# Nanobody variants against an ArsR/SmtB family regulator

The target was a metalloregulator ArsR/SmtB family transcription factor from Gammaproteobacteria.

Target sequence: MFDPILLYKALSEQTRLKSLLLMQKQGELCVCDLMEALNLSQPKVSRHLAELRKHGLVLDERRGKWVYYRINPALPAWVKQVLEITLDHNWSLVEHELQIIKGKSCSNEVNK

Starting nanobody, numbered sequentially: QVQLQESGGGLVQPGGSLRLSCAASGKSSKAYTMNWVRQAPGEGREWVSSIEGFFGDTYYADSVKGRFTIARDNVKNTLYLLMDSLKSDDTAVYYCARTVLWTPKNPEYFSSWGQGTQVTVSS

Predicted starting complex, target first:
Amino acid sequence: MFDPILLYKALSEQTRLKSLLLMQKQGELCVCDLMEALNLSQPKVSRHLAELRKHGLVLDERRGKWVYYRINPALPAWVKQVLEITLDHNWSLVEHELQIIKGKSCSNEVNK
Amino acid sequence: QVQLQESGGGLVQPGGSLRLSCAASGKSSKAYTMNWVRQAPGEGREWVSSIEGFFGDTYYADSVKGRFTIARDNVKNTLYLLMDSLKSDDTAVYYCARTVLWTPKNPEYFSSWGQGTQVTVSS
Repeated sequence: MFDPILLYKALSEQTRLKSLLLMQKQGELCVCDLMEALNLSQPKVSRHLAELRKHGLVLDERRGKWVYYRINPALPAWVKQVLEITLDHNWSLVEHELQIIKGKSCSNEVNK
Repeated sequence: QVQLQESGGGLVQPGGSLRLSCAASGKSSKAYTMNWVRQAPGEGREWVSSIEGFFGDTYYADSVKGRFTIARDNVKNTLYLLMDSLKSDDTAVYYCARTVLWTPKNPEYFSSWGQGTQVTVSS
């Protein structure tokens, strides 16, 4: 059982919310993808990703010099549905960032 | 909750054409990629084609590139698969499904499956 207060606290910060929505579309993103898309420094992005990982919302995997993040597949269905509904009804929140990730990212360099 | 219903399958000769439809209950959404998947008797599910909800990019399995065209009508909330130059190997039950992932190739991540429509290509 996932604590809903924990979930909504995690979602109430812009960097964490956008990161989750972008991961939801891409499936998996590296820290550099998020830095570029969000126009934020590595320390700031990493701090927020660590918070998401600490609470079990994302999993990370180091692949060489890059750390990749994805939404935790073991999350309950209702949590995944909250994220899907949020994206569905609030597309404009990440529309610009999705265009950045699609065009230029270290994900393209690794998985082309 | 969305429900998907496929139609348009049938019996056709090799070289023939069909158009499959997938009607969706509810509004179309930019958040979802819509997919066609097929399953031949005794085989696993094979991803066929996808259309991404926001960018509109289309993707095709190598086995159908140049012969199949995916399209959607957001007014009618309907997904289409136009199939040309059909071969016996295209015989399968065809399903539509959706996912939030924009670059899908694995049906394991798909949801809201329809019941399927049979396509049979035989001389």

All structures and outcomes here were predicted by computer, and none was tested experimentally.

## Round 1: Trp102Lys

Binder Trp102, in CDR3, lay against target Lys25, Gln26, Leu98, Ile101 and Lys102, hydrogen bonding to Gln26 and the Lys25 backbone. Predicted affinity went down with lysine, so the starting design remained the incumbent. The variant could not be placed reliably, perhaps because a positive charge suited neither the hydrophobic patch nor its flanking lysines.

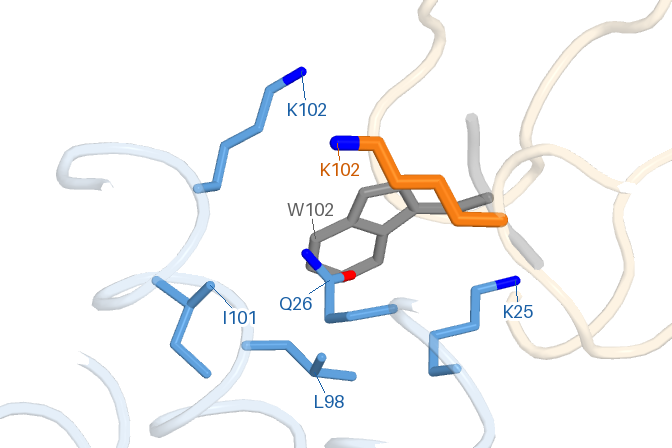
Trp102Lys, old side chain gray and new orange, with target Lys25, Leu98, Ile101 and Lys102 in blue. Only one of the repeated predictions is pictured each time, with dashes for its possible hydrogen bonds; the discussion ignores those that don't recur across predictions.

## Round 2: Tyr32Asn and Leu101Phe

In CDR1, Tyr32 hydrogen bonded to target Glu84 and rested on Asp88, while CDR3's Leu101 grazed target Gln24 through Gly27. The pair was a predicted regression from the incumbent. No dependable pose emerged, and neither change could be blamed individually.

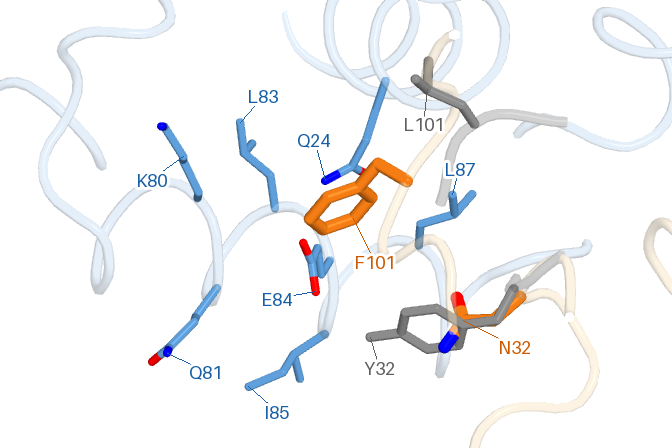
Tyr32Asn and Leu101Phe overlaid on the earlier pose, with target Gln24, Glu84 and Leu87.

## Round 3: Trp102Phe and Thr103Arg

Binder Trp102 covered the target patch around Leu98 and Ile101, whereas binder Thr103 had no lasting contact. With both changes, the binder was predicted to bind far more tightly, and it became the incumbent.

Phe102 lost target Gln26 but kept the backbone bond and the remaining packing, and Arg103 found no steady partner. The smaller ring may have fitted the patch better, although the two changes were not separated.

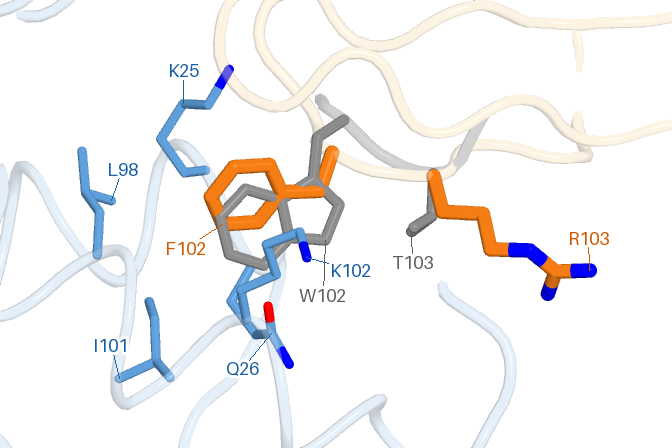
Trp102Phe and Thr103Arg with target Lys25, Gln26, Leu98, Ile101 and Lys102.

## Round 4: Lys30Tyr and Leu101Trp

CDR1's Lys30 brushed target Lys25 and Trp91, and binder Leu101 skimmed target Gln24 through Gly27. Placed in the incumbent, these changes shifted predicted binding unfavorably.

Tyr30 made no steady contact, and Trp101 remained peripheral. Binder Phe102 gained target Trp91 and binder Arg103 formed a salt bridge with target Glu109, but binder Glu52 lost its bridge to target Lys25. That loss may have outweighed the gains.

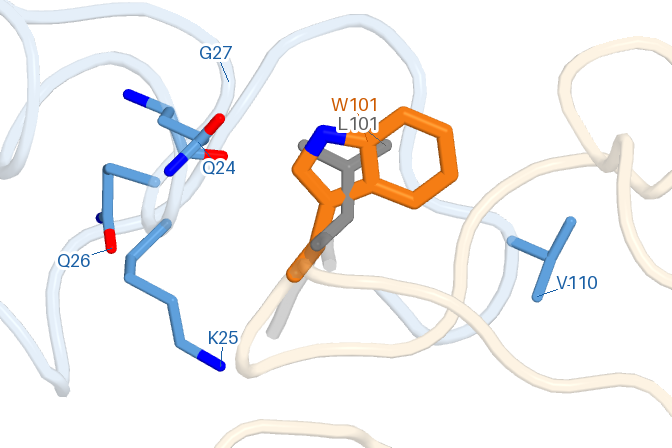
Leu101Trp with target Gln24 through Gly27 and Val110.

## Round 5: Ser29Pro and Glu108Ile

CDR1's Ser29 hydrogen bonded to target Asp88, while CDR3's Glu108 had no stable contact. In this variant, modelled recognition of the target was poorer than in the incumbent. Pro29 merely leaned on Asp88, and Ile108 stayed unengaged. Proline cannot donate a hydrogen bond, a plausible cost, though either change could have contributed.

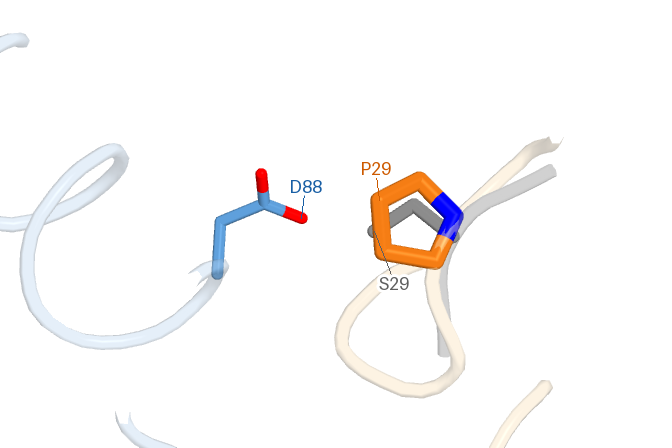
Ser29Pro with target Asp88.

## Round 6: Ala31Leu

CDR1's Ala31 made a backbone hydrogen bond to target Lys25 and touched Asp88 and Trp91. Predicted affinity went up with leucine, which was carried forward. Leu31 kept the bond and packed against target Glu84, Leu87 and Asp88, suggesting that it filled space along the helix that a methyl group could not.

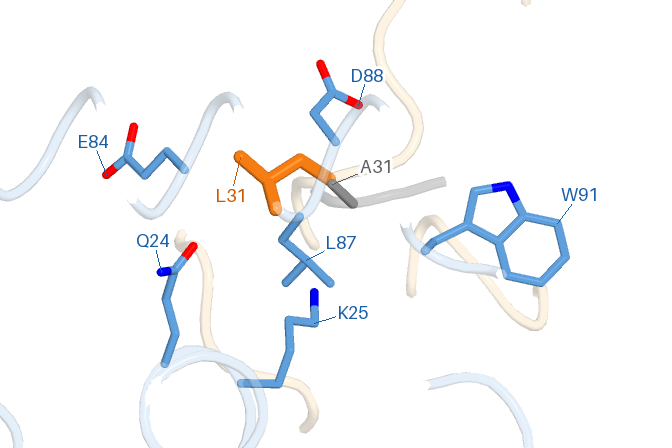
Ala31Leu with target Lys25, Glu84, Leu87, Asp88 and Trp91.

## Round 7: Asp57Thr

Asp57, in CDR2, formed a salt bridge with target Lys102. Threonine was a computed step back from the incumbent. It still touched and hydrogen bonded to that lysine, so the missing negative charge probably mattered.

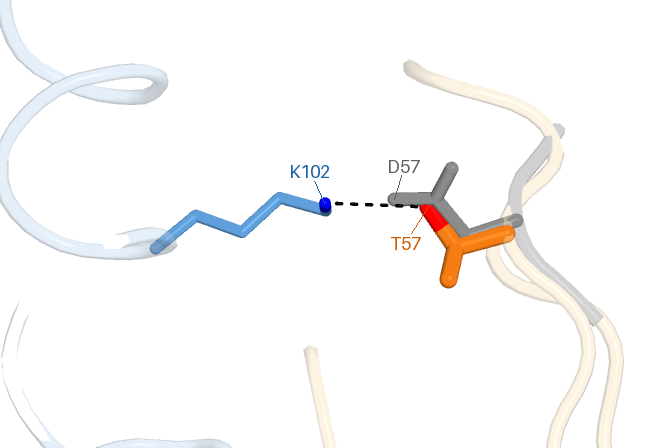
Asp57Thr with target Lys102.

## Round 8: Tyr32Ser

Binder Tyr32 now made only glancing contact with target Glu84. With serine, the binder was expected to bind far less tightly. Its placement became uncertain. So light a contact did not explain the loss, but the ring may have braced the binder's own loops.

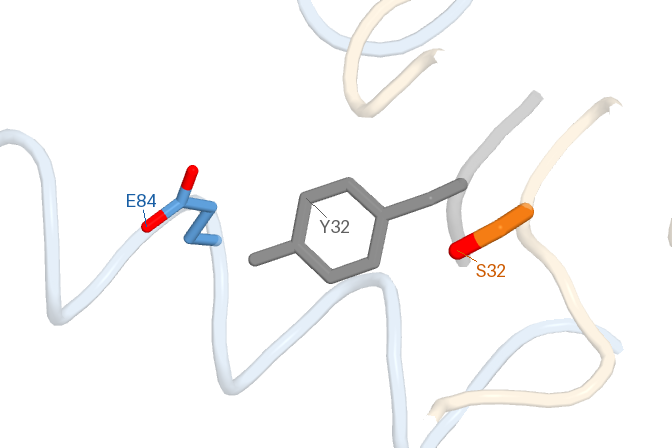
Tyr32Ser with target Glu84.

## Round 9: Val100Leu and Leu101Gly

CDR3's Val100 sat against target Gln24 and Glu84, with a backbone hydrogen bond to Lys25, while binder Leu101 only skirted the surface. Together, the changes shifted predicted binding very unfavorably. No trustworthy pose remained. Crowding at position 100 and a loosened loop at 101 were both possible causes.

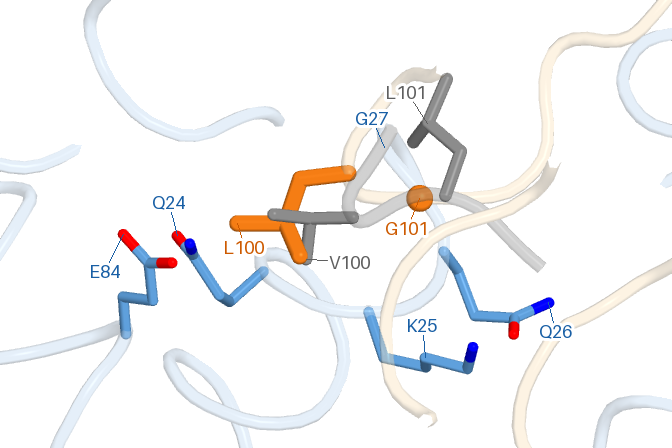
Val100Leu and Leu101Gly with target Gln24 through Gly27 and Glu84.

## Round 10: Phe55Tyr

CDR2's Phe55 rested on target Leu98, Gln99 and Lys102. In the tyrosine variant, predicted recognition fell below the incumbent's. Tyr55 retained the latter two contacts but lost Leu98, so the hydroxyl may have drawn the ring away from its hydrophobic partner.

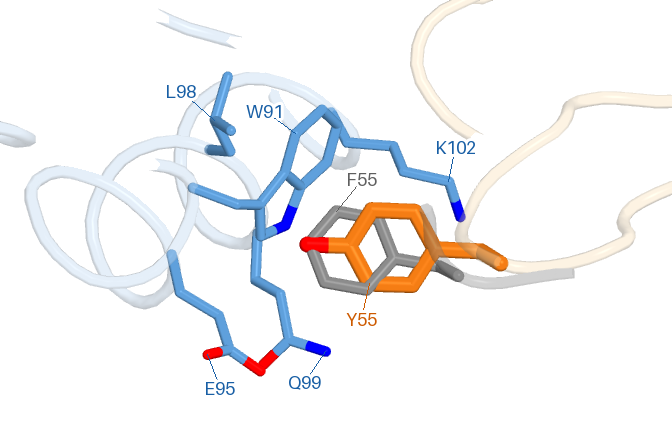
Phe55Tyr with target Leu98, Gln99 and Lys102.

## Round 11: Leu101Gly

Binder Leu101 scarcely reached target Gln24 through Gly27. Glycine alone was a large predicted regression from the incumbent. The variant had no reliable pose, which those faint contacts could not explain. Glycine's flexibility may have unsettled binder Val100 and Phe102, both hydrogen bonded to target Lys25.

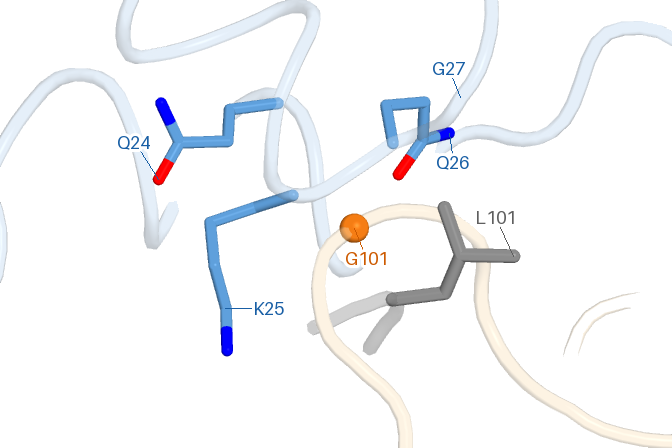
Leu101Gly overlaid on the earlier pose, with target Gln24 through Gly27.

## Round 12: Tyr32Asp and Phe55Trp

Binder Tyr32 grazed target Glu84, and binder Phe55 lay on target Leu98, Gln99 and Lys102. With both replaced, the modelled binder held the target far less tightly. Its position was unresolved. Aspartate may have repelled target Glu84 or removed the ring's support, and tryptophan may have been too bulky, but neither change was isolated.

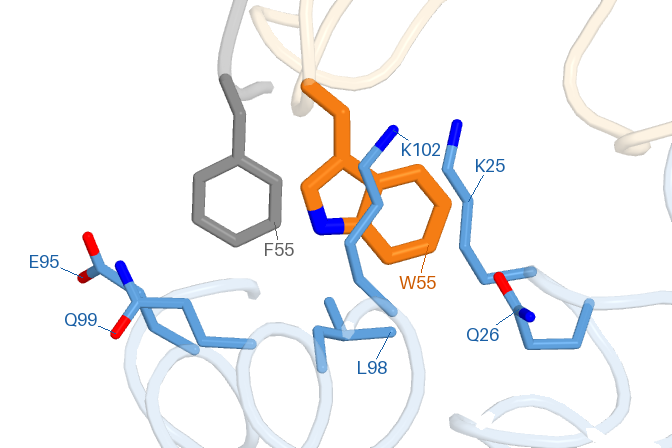
Phe55Trp with target Glu95, Leu98, Gln99 and Lys102.

## Round 13: Phe102Ile

Binder Phe102 spanned target Lys25, Leu98, Ile101 and Lys102. Isoleucine, placed in the incumbent, shifted predicted binding sharply for the worse. Only the packing and backbone bond with target Lys25 survived. The shorter, branched side chain apparently could not reach across to the helix carrying the other three.

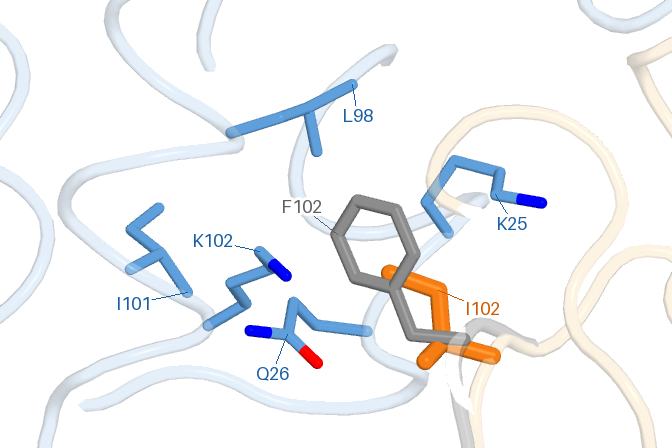
Phe102Ile with target Lys25, Leu98, Ile101 and Lys102.

## Round 14: Leu31Lys

Binder Leu31 nestled against target Glu84, Leu87 and Asp88. In the lysine variant, computed recognition was far poorer than in the incumbent. No convincing pose was found. Despite the nearby acids, this spot seemed to prefer hydrophobic packing, and target Lys25 may have repelled the new charge.

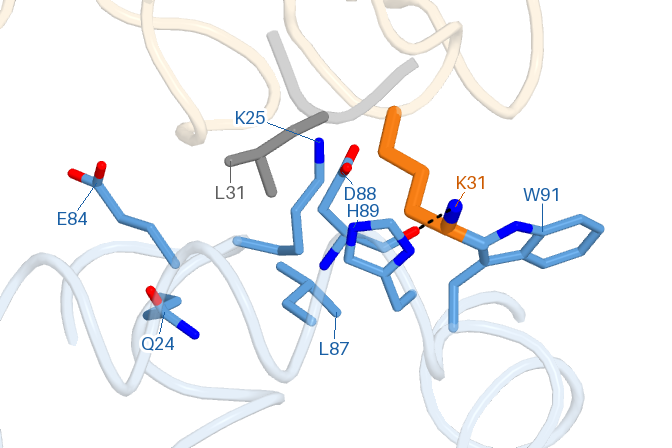
Leu31Lys with target Lys25, Glu84, Leu87 and Asp88.

## Round 15: Ser29Asn

Binder Ser29 still hydrogen bonded to target Asp88. Predicted affinity dropped with asparagine. Asn29 lost the bond and hardly met Asp88, suggesting that a short hydroxyl suited the geometry better than a longer amide.

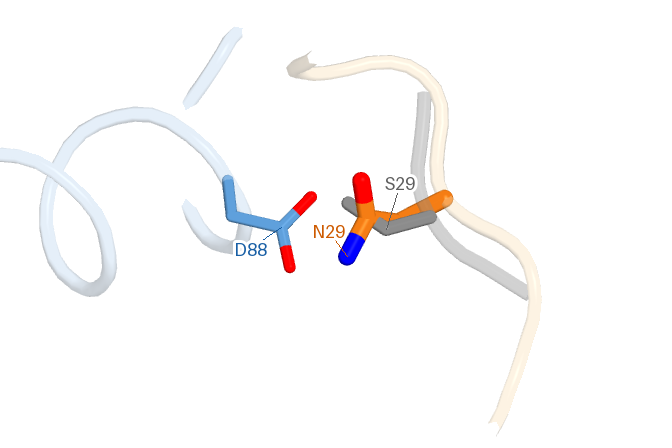
Ser29Asn with target Asp88.

## Round 16: Phe54Ile

CDR2's Phe54 contacted target Lys25, Leu87 and Trp91. Isoleucine was a predicted improvement on the incumbent and was kept.

Ile54 touched only Trp91, but CDR1's contacts shifted. Binder Lys30 settled on target Trp91, binder Tyr32 packed against target Glu84, and binder Leu31 traded target Glu84 for Lys25. Removing bulk may have let that loop seat better.

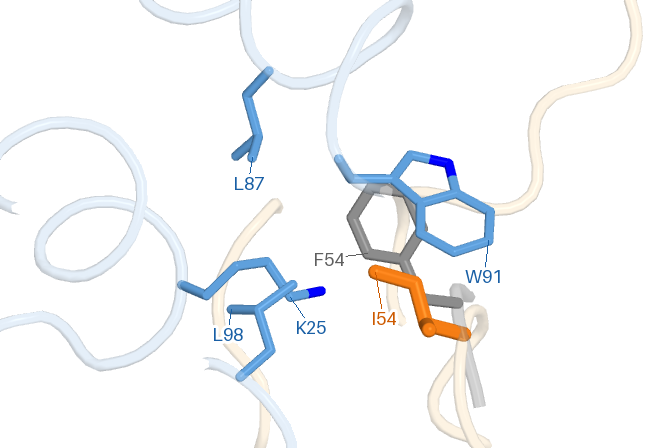
Phe54Ile with target Lys25, Leu87, Trp91 and Leu98.

## Round 17: Asp57Thr and Phe102Leu

Binder Asp57 paired with target Lys102, which binder Phe102 also touched, along with target Lys25, Leu98 and Ile101. In the incumbent, these changes moved predicted binding steeply downward. The complex could not be modelled confidently. Threonine alone had cost less in an earlier incumbent, so losing the ring probably added to the harm.

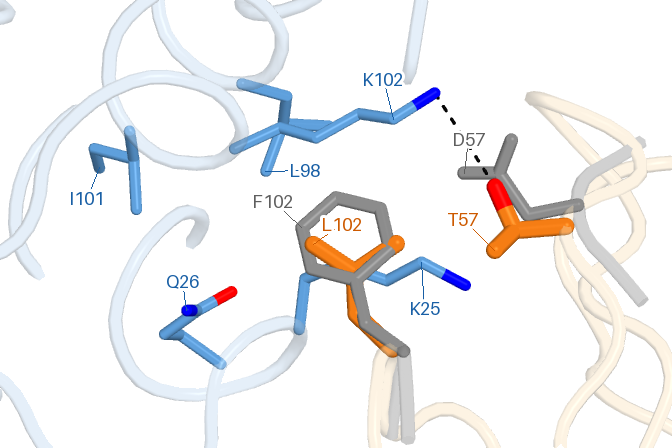
Asp57Thr and Phe102Leu with target Lys25, Leu98, Ile101 and Lys102.

## Round 18: Val100Leu

Binder Val100 fitted against target Gln24, Lys25 and Glu84. In the leucine variant, predicted recognition was poorer than in the incumbent. Leu100 preserved the backbone bond to Lys25 but packed only against Gln24, so compact valine likely matched the space better.

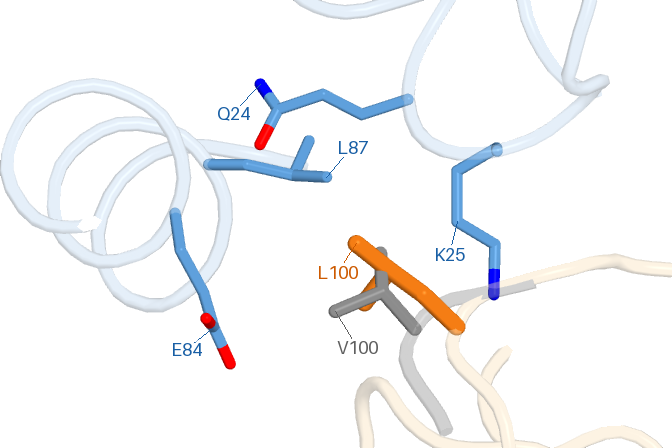
Val100Leu with target Gln24, Lys25, Glu84 and Leu87.

## The resulting design

The best design came from round 16 and carried Ala31Leu, Phe54Ile, Trp102Phe and Thr103Arg. It had a confidently modelled interface and was predicted to bind far better than the start.

Final sequence: QVQLQESGGGLVQPGGSLRLSCAASGKSSKLYTMNWVRQAPGEGREWVSSIEGIFGDTYYADSVKGRFTIARDNVKNTLYLLMDSLKSDDTAVYYCARTVLFRPKNPEYFSSWGQGTQVTVSS

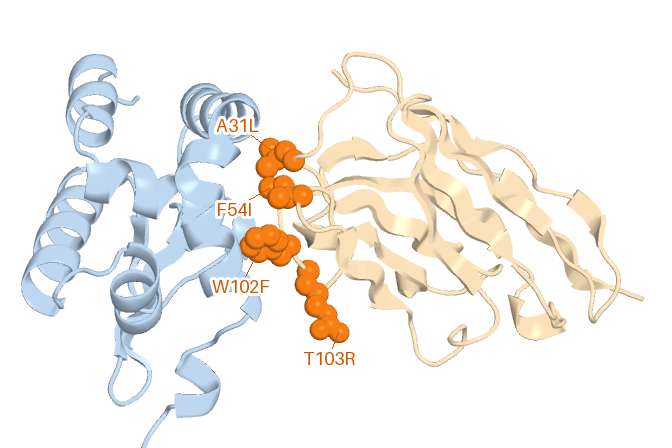
The final complex, target pale blue and binder pale orange, with side chains changed from the start as orange spheres.

## What the predictions favored

The predictions favored a binder that surrounded target Lys25, using backbone hydrogen bonds at binder positions 31, 100 and 102 and a salt bridge from Glu52. Phenylalanines at binder positions 55 and 102 covered the target helix around Leu98, while leucine at 31, isoleucine at 54 and valine at 100 supplied well-sized hydrophobic packing. Target Lys102 preferred an acid at binder position 57, and target Asp88 a serine at 29.

The changes to avoid were lysine at binder positions 31 or 102, an aliphatic replacement for Phe102, and extra bulk at 55 or 100. The predictions also favored keeping binder Tyr32 and Leu101, since shrinking either was very costly even when it hardly touched the target.